# A helical minibinder against a LytR/AlgR response regulator

A proline set within a helix marks this site, its nonpolar ring lying among charged and polar neighbors. The target was a LytR/AlgR family response regulator transcription factor from Sphingobacterium thalpophilum, possibly just one domain of it. All structures and binding effects here were model predictions, and experiments might disagree.

Target sequence: MIRIGTPEAARPFSSARQAGYPGRIFLEKGGRLIKVNVPEITYLRADRDYTWIYTTDSSAYLSNHGIGVLSQRLDPDKFMRVHRSYMVNLEHVQELYRDVRRFYLLVSGEIEIGVGKQYVPMVRELIF

Starting binder, 94 residues: DAALYRALLEMNVAQNKGLDKAEDKYGGDPEKRRKIERYIDQMVEDLEELPALFRRLRAAVENGDEAEADRLRRQIREKMREMWEDFERFLRSL

Binder helix 1 ran past target G68, Q72, P76 and R84, while helix 2 followed target K117 through E125, including the proline, P121. Each mutant was built from and compared with the incumbent, the best design so far, and only improvements were carried forward.

## Helices 3 and 1

The first mutant paired R81L and W84F in binder helix 3. Binder R81 had no stable contact, and W84 rested on target F13. With both in place, predicted binding fell steeply. The model could not place the mutant reliably, leaving no contacts to explain the loss or assign it to either replacement.

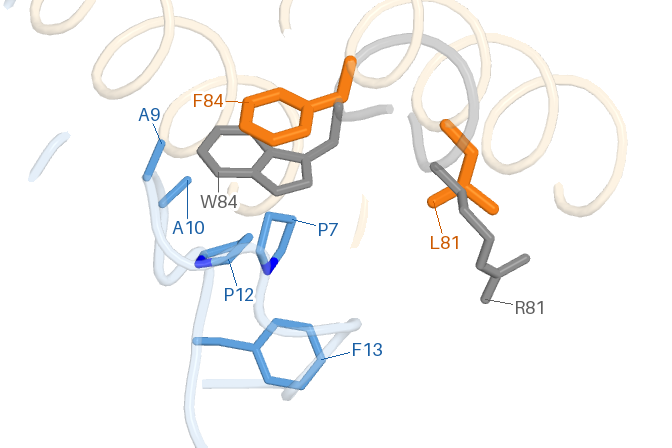
Binder W84F and R81L near target P12 and F13, with old side chains gray, new ones orange and target residues blue. Only one of the repeated predictions is pictured each time, with dashes for its possible hydrogen bonds; a bond that most other predictions lack is treated as absent in the text.

E10Q removed a charge from helix 1, where the glutamate grazed target Y21 and P76. The model suggested that it left affinity lower than before. The glutamine gained a hydrogen bond to Y21, so the contacts did not explain the decline.

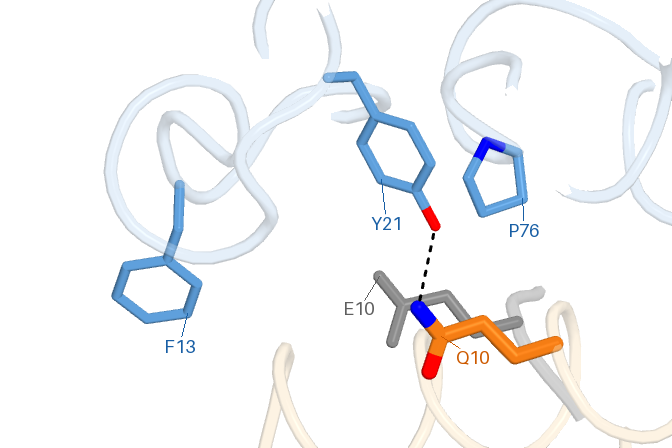
Binder E10Q with target F13, Y21 and P76.

R6I and E23K changed opposite ends of helix 1. R6 formed salt bridges with target D75 and D77, and E23 lay against target R84. Predicted affinity afterward stood far below the incumbent's, and no dependable pose emerged. Isoleucine cannot pair with aspartates, and lysine may have repelled R84; either could have contributed.

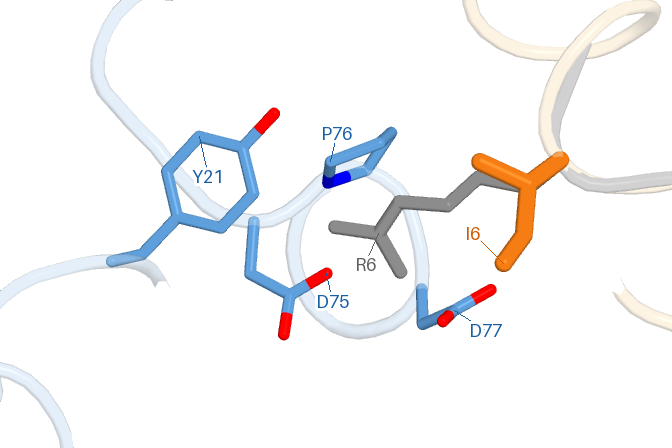
Binder R6I overlaid on the earlier pose, with target D75, P76 and D77.

## Helix 2 along the proline helix

D24E lengthened a helix 1 side chain that bridged to target R84, while I40L reshaped a helix 2 contact with target Q118. With these replacements, modelled binding dropped sharply. The binder's position became uncertain. Both replacements preserved chemical character, so reach or shape may have mattered at one or both positions.

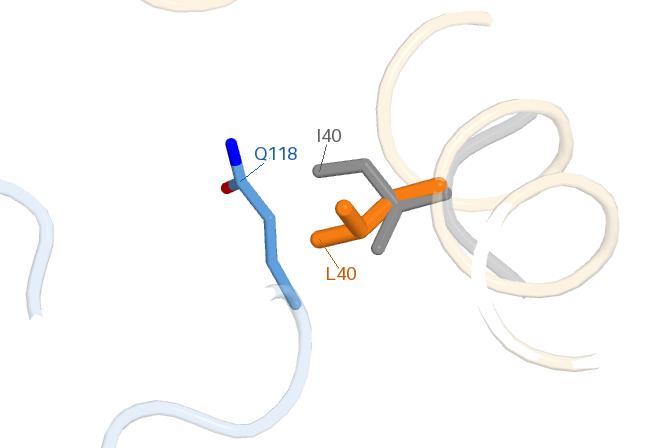
Binder I40L overlaid on the earlier pose, with target Q118.

Y5Q and L47Q came together. Y5, in helix 1, brushed target M122 and E125, and L47, in helix 2, leaned on P121. The model suggested much weaker affinity and offered no reliable arrangement. Polar glutamines were probably poor cover for the target's proline and methionine.

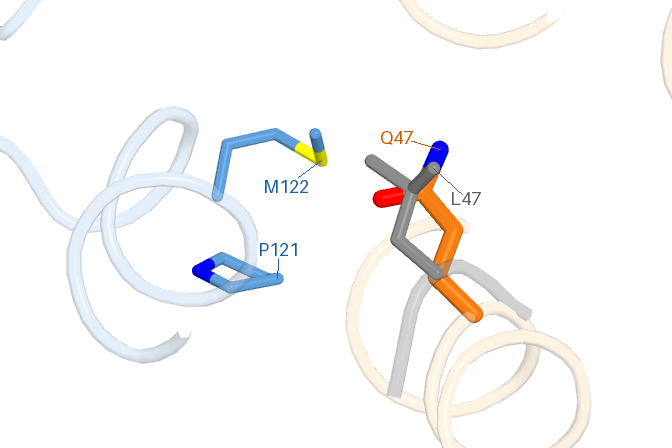
Binder L47Q overlaid on the earlier pose, with target P121 and M122.

D41A and P51K both lay in helix 2, where D41 paired with target K117 and P51 touched target E125. Computed affinity ended far below the incumbent's, again without a trustworthy pose. Alanine could not keep the salt bridge, and any attraction between lysine and E125 apparently did not rescue the pair.

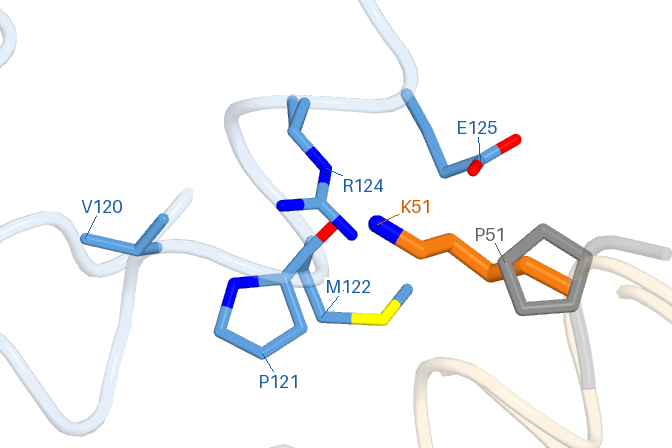
Binder P51K overlaid on the earlier pose, with target P121, M122, R124 and E125.

## The middle of the contact surface

M11L and K17A altered helix 1. M11 had no lasting target contact, while K17 lay against target G68 and Q72 and hydrogen-bonded to Q72. With both in place, predicted binding rose, and this mutant became the incumbent. L11 likewise made no steady contact, and A17 kept both neighbors without the hydrogen bond. Binder M43 now reached Q118, and L47 reached M122. A small side chain opposite glycine may have let the helices settle closer, although neither replacement was tested alone.

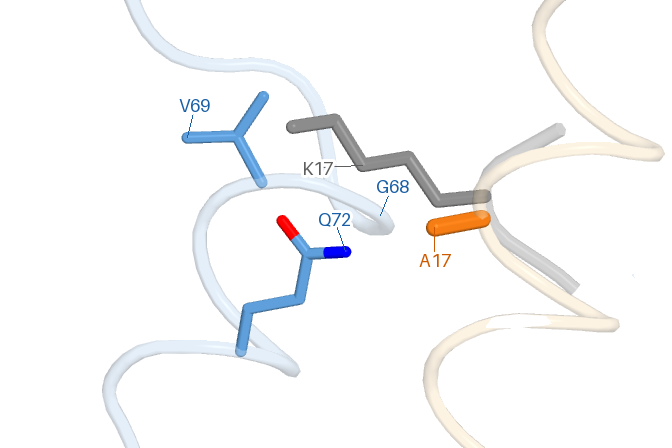
Binder K17A with target G68, V69 and Q72.

Next, E10Q was combined with V44I. E10 still skimmed target Y21 and P76, and V44, in helix 2, touched Q118. The model suggested higher affinity than before, so both were carried forward. Q10 remained a marginal contact, whereas I44 spanned target K117, Q118 and P121; binder W84 lost a contact with target G5. Isoleucine's extra carbon plausibly filled space along the helix. That E10Q had lost on its own also pointed toward V44I, but that test used a different background.

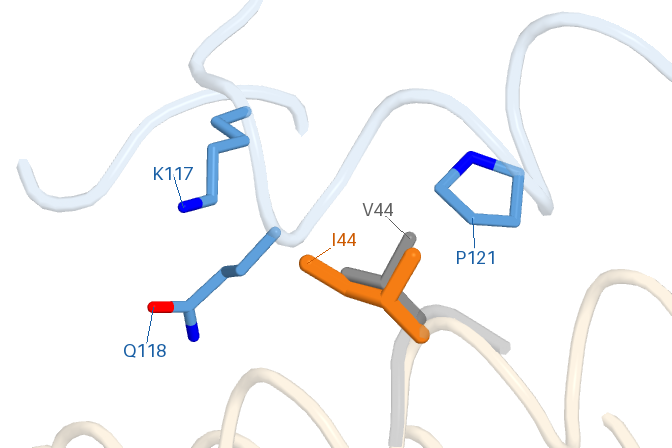
Binder V44I with target K117, Q118 and P121.

## Binder position 19 and its surroundings

L19I and K21M changed helix 1, where L19 lightly touched target R84 and Q118, and K21 met target I4. Predicted affinity stood far beneath the incumbent's. The binder adopted a different pose, with I19 against target R101 and M21 just reaching I127. These contacts suggested that the original fit had been disrupted, without showing why.

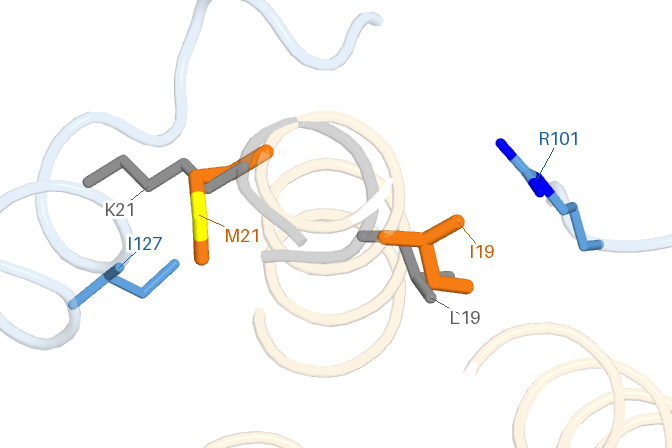
Binder K21M and L19I, with the old binder overlaid on the new pose, beside target R101 and I127.

L19Q was paired with R81Y. L19 sat at the edge of target R84 and Q118, and binder R81 now rested on target F13. With this pair, computed binding fell. The pose shifted, Q19 hydrogen-bonded to Q118, and Y81 grazed target R3. Meanwhile, binder N16 lost its hydrogen bond to Q118, and D41 its salt bridge to K117. The new glutamine may have competed with N16.

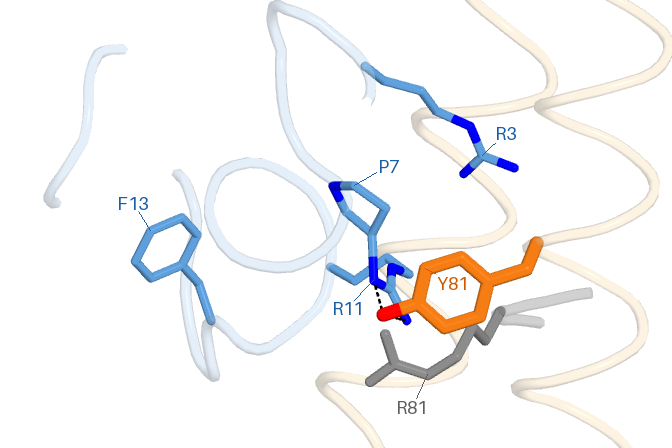
Binder R81Y with target R3, P7, R11 and F13.

L9F and L19F put aromatic rings on helix 1. L9 had nestled against target P76 and D77, while L19 had only its glancing contacts. The model suggested a large loss of affinity and could not settle on a pose. One or both rings may have been too bulky.

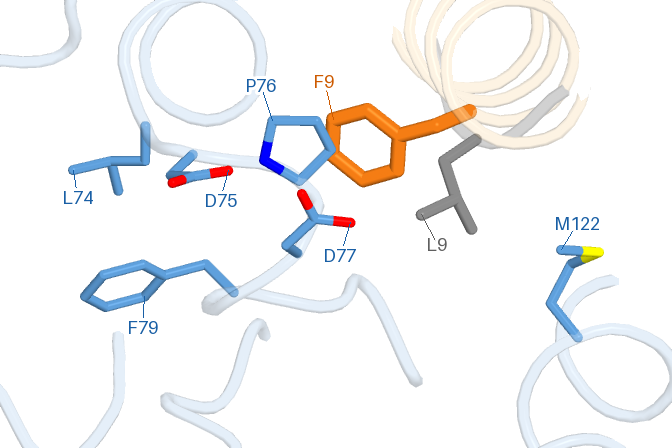
Binder L9F overlaid on the earlier pose, with target D75, P76, D77 and F79.

## The rim and the patches at P76 and P121

R81E reversed the charge of the helix 3 residue lying against target F13. Predicted affinity stood about level with the incumbent's, and the replacement was not kept. E81 touched target R11, and binder A7 picked up F13. Charge at this peripheral position seemed to matter little.

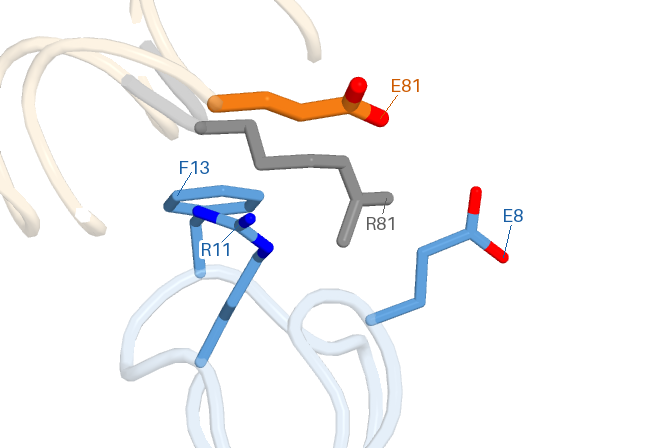
Binder R81E with target E8, R11 and F13.

L9I moved the branch point of the helix 1 residue against target P76 and D77, and E48D shortened the helix 2 residue against P121. With both in place, modelled binding declined. I9 kept only P76, while D48 formed a salt bridge with target R124 but no longer covered P121. The lost packing may have outweighed that charge pair.

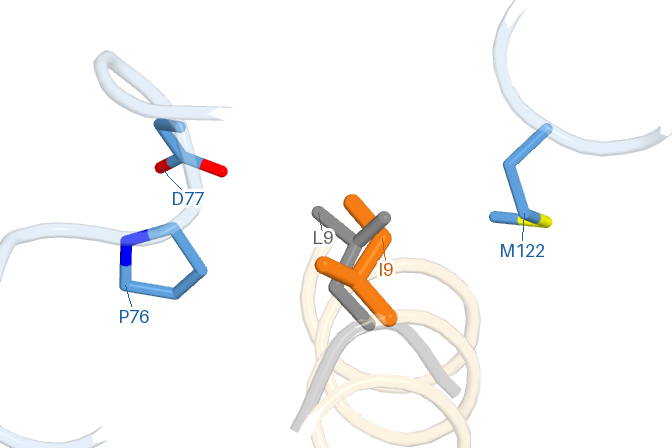
Binder L9I with target P76, D77 and M122.

P51F replaced the helix 2 proline that touched target E125. The model suggested that it raised affinity, and it joined the incumbent. F51 spread across target P121, M122 and E125. Binder N12 gained a contact with M122, while L47 lost its own. The ring probably covered nonpolar surface beyond proline's reach, and removing a proline may also have steadied the helix.

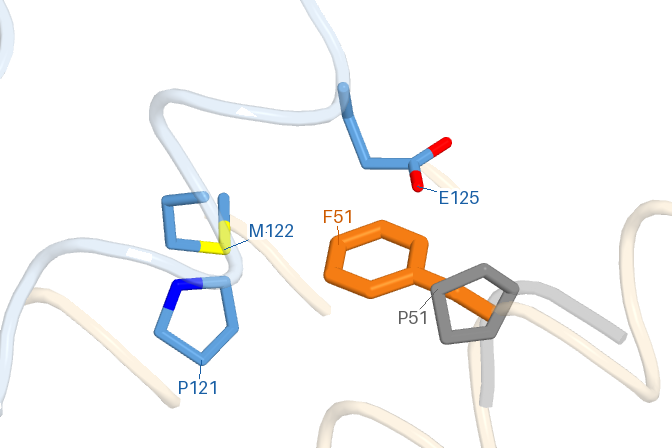
Binder P51F with target P121, M122 and E125.

Q10W in helix 1 came with R81I in helix 3. Q10 brushed target R17, Y21 and P76, and binder R81 brushed target R11. Expected affinity stood below the incumbent's. W10 pressed against Y21, Q72 and P76, and I81 had no stable contact. The pose shifted, and the salt bridge that binder E48 then made with R124 disappeared. Tryptophan may have made room for itself at the expense of the wider fit.

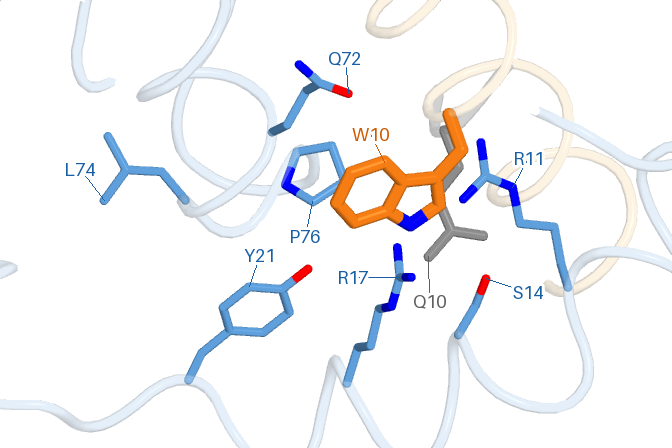
Binder Q10W with target R17, Y21, Q72 and P76.

N16I replaced the helix 1 asparagine that hydrogen-bonded to target Q118 and lay against Y119. With it in place, predicted binding fell. I16 touched target R81 and Y119 but could not make the hydrogen bond, and binder A17 lost contact with Q72. Added nonpolar contact apparently did not substitute for a polar partner to Q118.

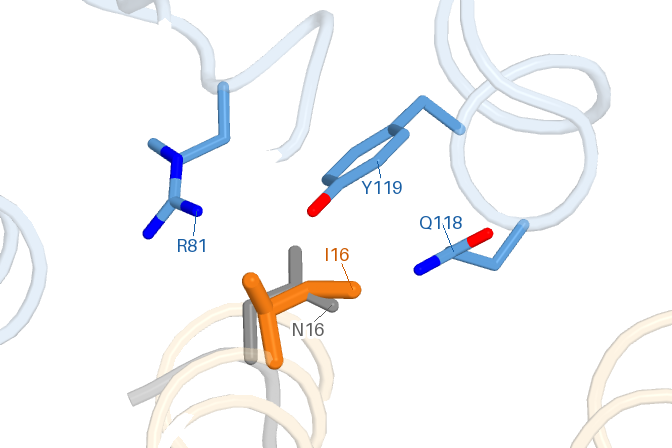
Binder N16I with target R81, Q118 and Y119.

## What the target wants from a binder

The best design carried E10Q, M11L, K17A, V44I and P51F. It was predicted to bind far better than the starting design, with a confidently modelled interface.

Final binder: DAALYRALLQLNVAQNAGLDKAEDKYGGDPEKRRKIERYIDQMIEDLEELFALFRRLRAAVENGDEAEADRLRRQIREKMREMWEDFERFLRSL

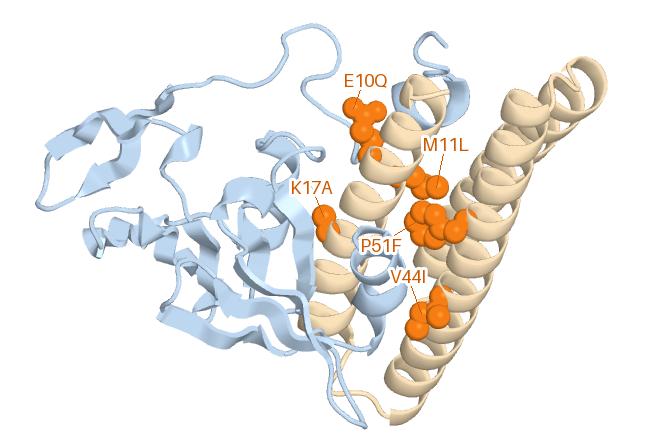
The final complex, with the target pale blue, the binder pale orange and side chains that differ from the start as orange spheres.

The predictions favored nonpolar cover from binder helix 2 along target K117 through E125: I40, M43 and I44 around Q118, L47 on P121, and an aromatic F51 over P121 and M122. On helix 1, they favored L9 at target P76, V13 at S71 and Q72, a small A17 opposite G68, and a hydrogen-bonding N16 at Q118. Single replacements supported F51 and N16 most directly; the other preferences rested on paired replacements or retained contacts.

Complementary charges surrounded this packing. Binder R6 paired with target D75 and D77, D20 with R81 and R84, D24 with R84, D41 with K117, E48 with R124, and R55 with E125.

The predictions argued against a nonpolar replacement for N16 and, less certainly, against disturbing the salt bridges, making position 47 polar, enlarging position 10, or replacing L9 or L19. New contacts were not sufficient on their own, since several mutants gained one and were still predicted to bind less well.